# A minibinder against a DUF2508 domain-containing protein

The target, a DUF2508 domain-containing protein from the Terrabacteria group: MLFSRKGKLKKEFDDKLVSSIKETKEALQSAKVIEELTADYNLNVIAERKRAESIHYYLYKEARVRHVLIK

The starting binder, 94 residues long: MSKKAKKRLKKLAKKLEKAKSEEELFSVQFEIGSEVWNIIENDDDYDDETEEDVENGSGDAANLYKIMEGRFELYKSDNPLEKAKELIEIIKKV

The site is a helical surface where the target's hydrophobic L9, F13, L17, I55, Y58 and L59 lie among charged residues, including R5, K6, K10, K16, R51, E62 and R66. All structures and outcomes here come from computation, not experiment. Each variant is made from, and compared with, the best design so far, called the incumbent.

## Helix 4 and the loop before helix 3

R71E with Y75D is predicted to bind far more loosely than the incumbent, here the starting design. Binder R71 forms a salt bridge with target E62, and binder Y75 rests on target I55, Y58 and L59. The variant has no reliable pose. Charge repulsion and an acid on a hydrophobic patch are both plausible causes.

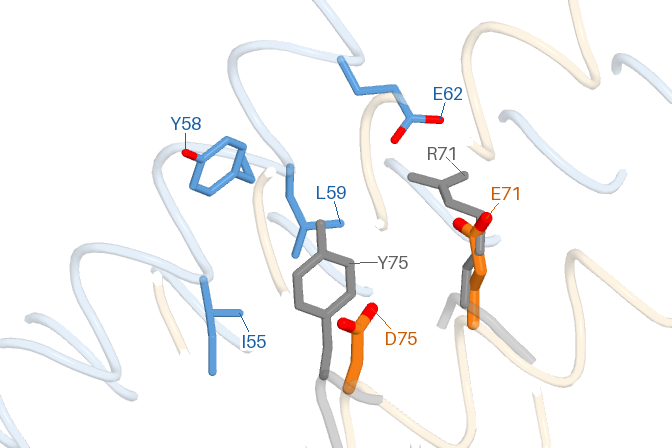
R71E and Y75D laid onto the earlier pose near target I55, Y58, L59 and E62, with old side chains gray, new ones orange and target residues blue. Throughout, dashed lines are the polar contacts of just the one model drawn; the text follows the consensus of the predictions, so the two can differ.

The binder bearing M68L far outperforms the incumbent in prediction and takes its place. Both side chains touch target F13, but leucine is less flexible and may fit the ring more snugly. Binder F72 also gains contact with target F13 and S20, and binder D43 pairs with target K6.

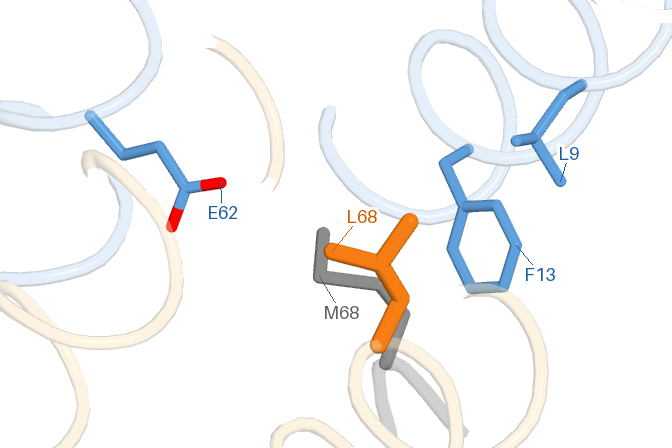
M68L with target L9, F13 and E62.

Relative to the incumbent, Y65F is predicted to disfavor complex formation. The binder's ring stays on target L9 and F13 but, without its hydroxyl, loses a hydrogen bond to target E12. That may be the cost in these particular surroundings.

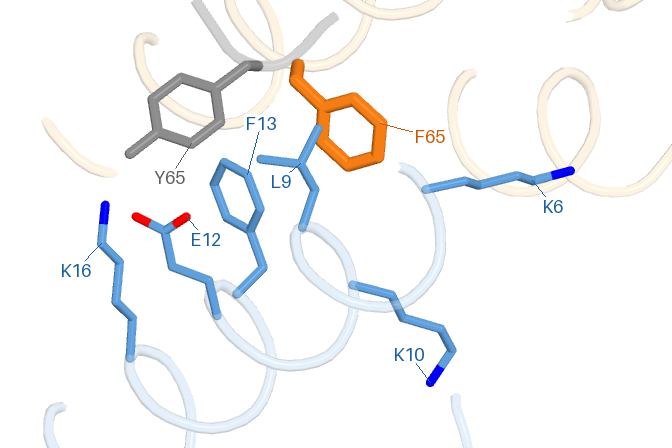
Y65F with target residues including L9, E12 and F13.

E49A is probably indistinguishable from the incumbent in the model. The binder's loop gives up a salt bridge with target R5, and the alanine only grazes target L9. Solvent-exposed ion pairs often contribute little, which may apply here.

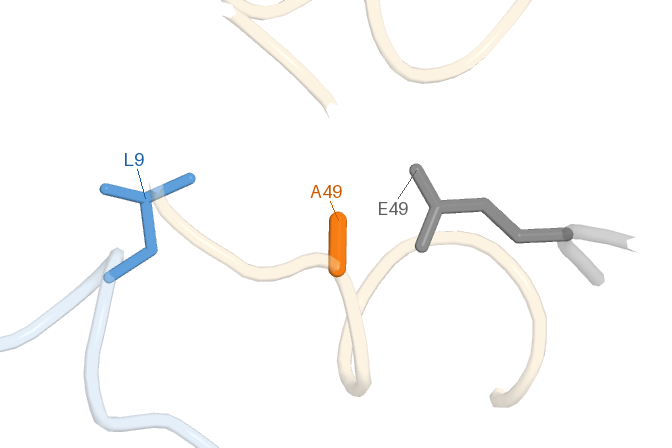
E49A near target L9, with the old binder laid onto the new pose.

## Helix 2 and nearby positions

The binder bearing W37E and A61D is predicted to fall far short of the incumbent. Binder W37 lies across target K10, F13 and R66, while binder A61 touches target R5. Although acids might seem suited to these basic neighbors, no dependable pose emerges. Lost nonpolar packing is a possible reason, but neither substitution is isolated.

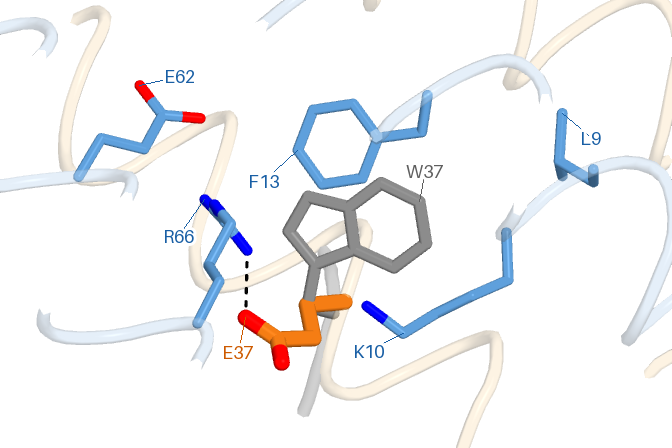
W37E with target residues including K10, F13 and R66.

Relative to the incumbent, E22K strongly disfavors the modelled complex. The binder's salt bridge with target R51 gives way to two positive charges close together, which presumably repel.

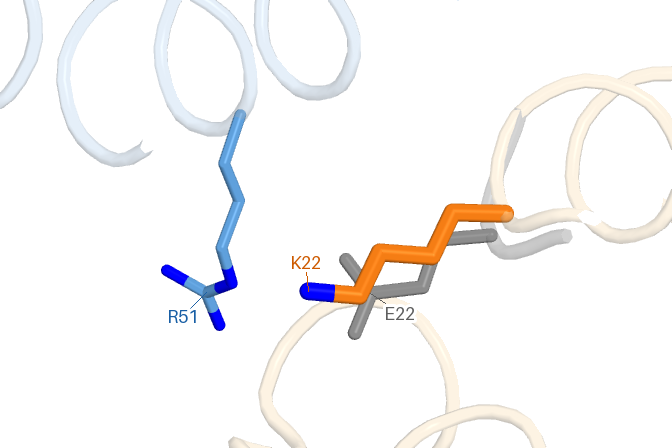
E22K with target R51.

E22Q is expected to bind about as tightly as the incumbent. The binder's neutral glutamine still leans on target R51, without a salt bridge. Both this variant and E22K lose the contact between binder P80 and that arginine, so the lysine's penalty probably comes from its charge.

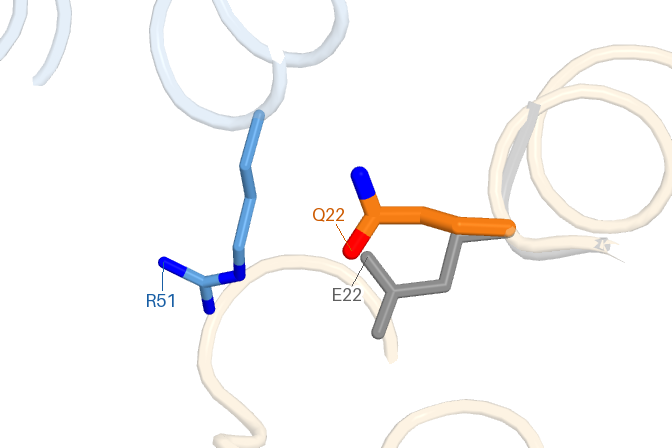
E22Q with target R51.

The binder bearing F30L is computed to perform far worse than the incumbent. Binder F30 covers target Y58, K61 and E62, whereas leucine keeps the last two and loses Y58. This position appears to need the ring's reach and flat face.

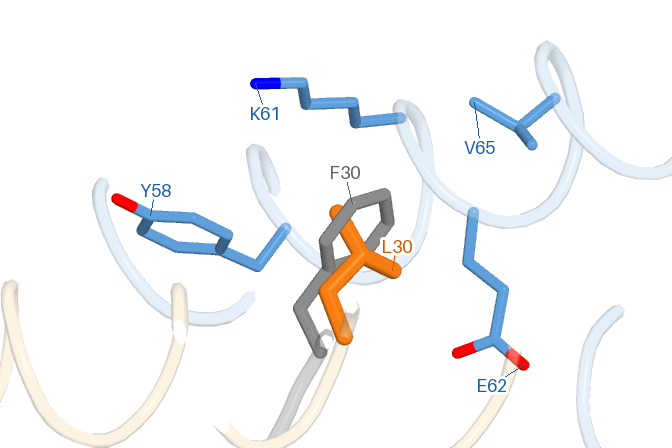
F30L with target Y58, K61, E62 and V65.

Relative to the incumbent, P80W weakens predicted binding. The proline in binder helix 5 sits against target R51, which the much larger tryptophan hardly reaches. Since E22Q sheds the same contact harmlessly, the trouble may be added bulk or the loss of proline's backbone rigidity.

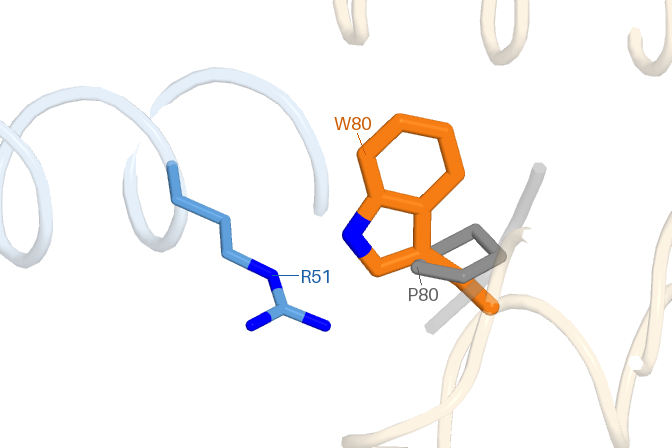
P80W with target R51.

## Around target K6 and F13

Y46D is predicted to bind more loosely than the incumbent. Tyrosine in the binder's loop lies against target K6, while aspartate makes no lasting target contact, and binder D43 loses its salt bridge with that lysine. A ring along the lysine's hydrocarbon stem seems more useful here than a short acid.

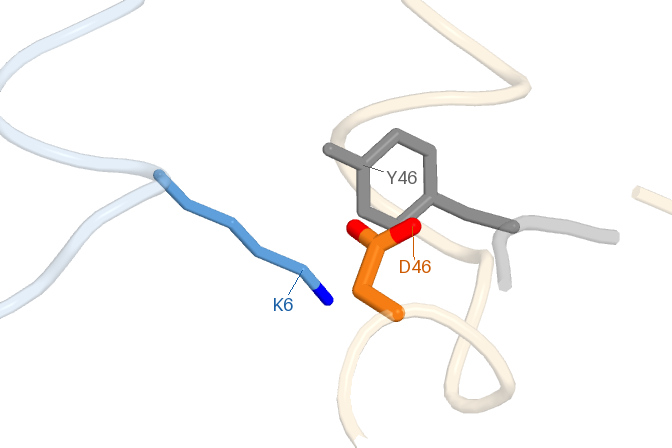
Y46D near target K6, with the old binder laid onto the new pose.

The binder bearing D43L and F72L underperforms the incumbent in prediction. Binder L43 touches target K6 but cannot form the old salt bridge. Binder L72 keeps target F13, K16 and L17 but loses S20. The whole pose shifts too, so the cost cannot be assigned to either substitution.

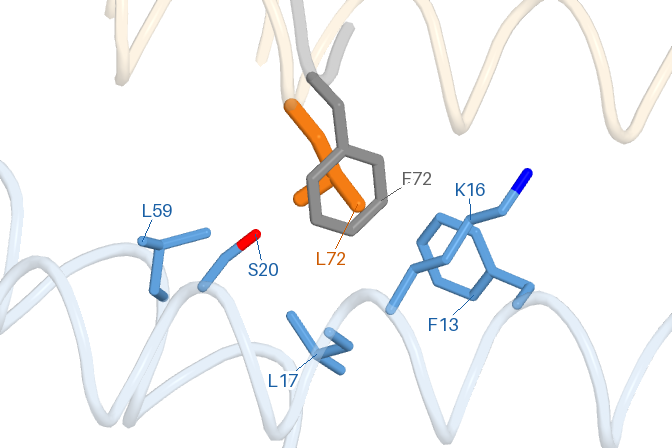
F72L with target residues including F13, K16, L17 and S20.

Relative to the incumbent, L68K is expected to disfavor complex formation strongly. Lysine still touches target F13, but binder W37 and F72 both lose that ring. Compared with methionine or leucine, it probably pays heavily for bringing a charge into a hydrophobic cluster.

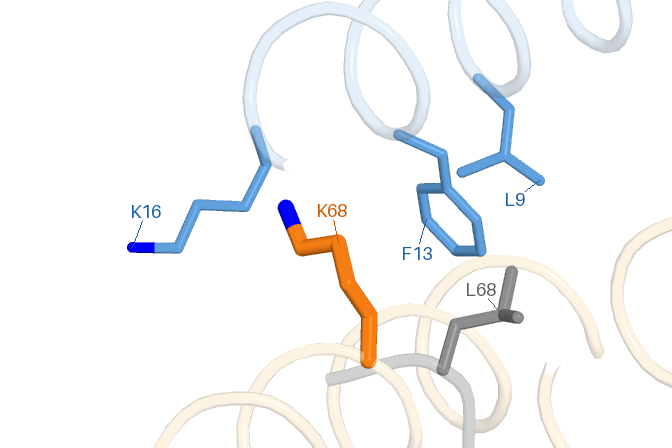
L68K with target L9, F13 and K16.

F30L with Y65M is predicted to bind far more loosely than the incumbent. The binder gives up one ring on target Y58 and another on target L9 and F13, and no convincing pose remains. F30L is already very costly alone, so this says little about methionine.

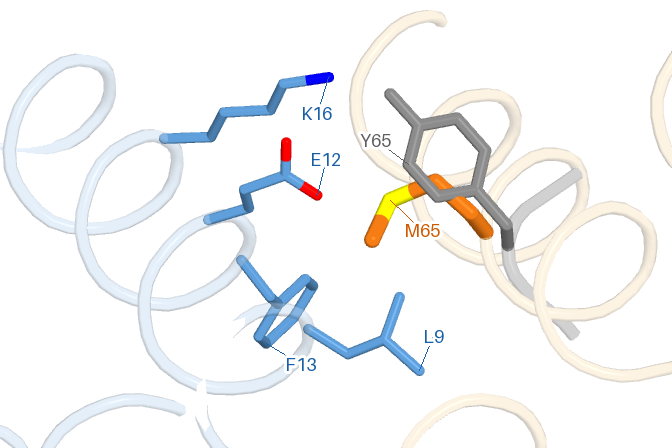
Y65M with target L9, E12, F13 and K16.

The binder bearing Y65F and F72L outperforms the incumbent in prediction and replaces it. Binder F65 trades target E12 for K10 while keeping L9 and F13. Binder L72 stays on target F13, K16 and L17, and binder E69 gains a salt bridge with K16. The gain comes even though binder E23 loses its hydrogen bonds to target S54 and Y58.

Y65F is unfavorable alone, and F72L is part of an unfavorable pair with D43L, so context matters. Perhaps the smaller leucine lets helix 4 settle in a way that suits phenylalanine at 65.

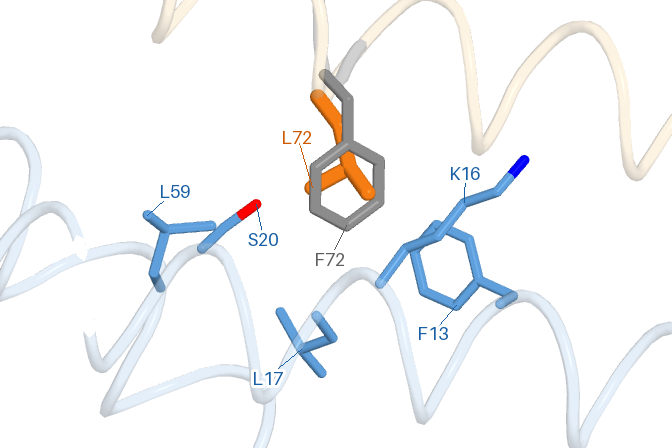
F72L with target residues including F13, K16, L17 and S20.

## Across helices 2, 3 and 4

Relative to the incumbent, F26N with W37F greatly weakens the modelled complex. Binder N26 hydrogen-bonds to target S54 and keeps Y58, but loses the phenylalanine's contact with I55. Binder F37 touches the same target K10, F13 and R66 as tryptophan, with a smaller ring. Reduced hydrophobic coverage at either position could be responsible.

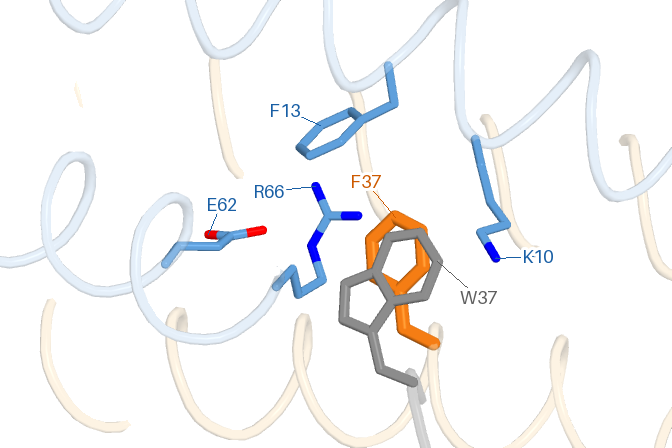
W37F with target K10, F13, E62 and R66.

W37R with F65Y is expected to bind far more loosely than the incumbent. Binder R37 abandons target K10, F13 and R66 for V65, hydrogen-bonding to its backbone. Binder Y65 keeps the phenylalanine's partners, target L9, K10 and F13. Arginine among basic neighbors is the likelier cause, although the restored hydroxyl may contribute.

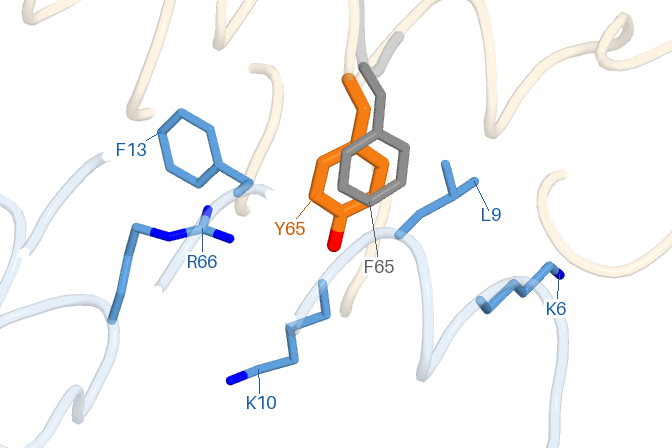
F65Y with target residues including L9, K10 and F13.

The binder bearing V54W performs like the incumbent in prediction and is not kept. Valine in binder helix 3 touches target R5, and tryptophan extends to target F3 and S4 as well. The contacts do not explain why this wider footprint brings no benefit.

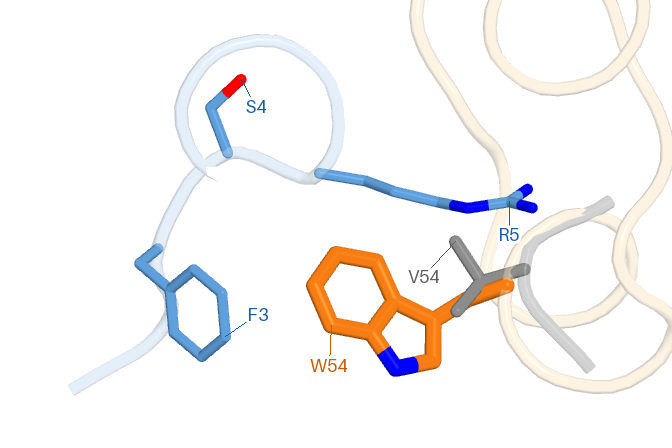
V54W with target F3, S4 and R5.

## The whole interface

The best design carries M68L, Y65F and F72L. It has a confidently modelled interface and is predicted to bind far better than the starting design.

Its sequence: MSKKAKKRLKKLAKKLEKAKSEEELFSVQFEIGSEVWNIIENDDDYDDETEEDVENGSGDAANLFKILEGRLELYKSDNPLEKAKELIEIIKKV

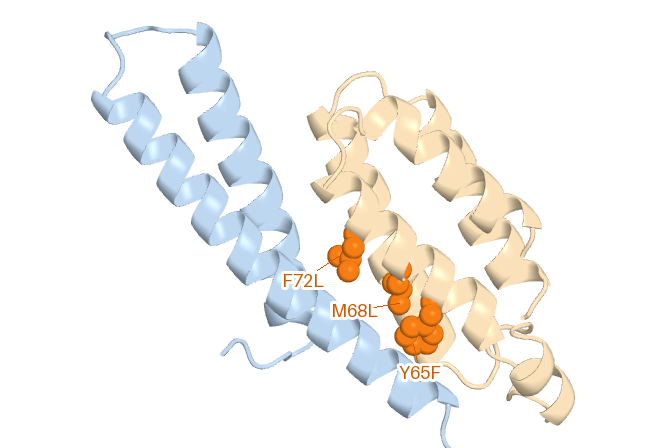
The final complex, with the target pale blue, the binder pale orange and side chains that differ from the start as orange spheres.

The predictions favor a hydrophobic cluster around target F13, built from binder W37, F65, L68 and L72. Leucine is preferred to methionine or lysine at 68, and F65 and L72 are best adopted together. A second patch, around target Y58, takes the rings of binder F26, F30 and Y75. Of these, only F30 is tested alone, so the evidence for F26 and Y75, as for W37 and the salt bridge from binder R71 to target E62, comes from paired substitutions.

At the edges, the predictions favor keeping binder Y46 against target K6 and binder P80 in helix 5. Binder position 22 accepts glutamate or glutamine, 49 tolerates alanine, and 54 gains nothing from tryptophan. They argue against a positive charge facing target R51, charged side chains in either hydrophobic patch, and shrinking the ring at binder position 30.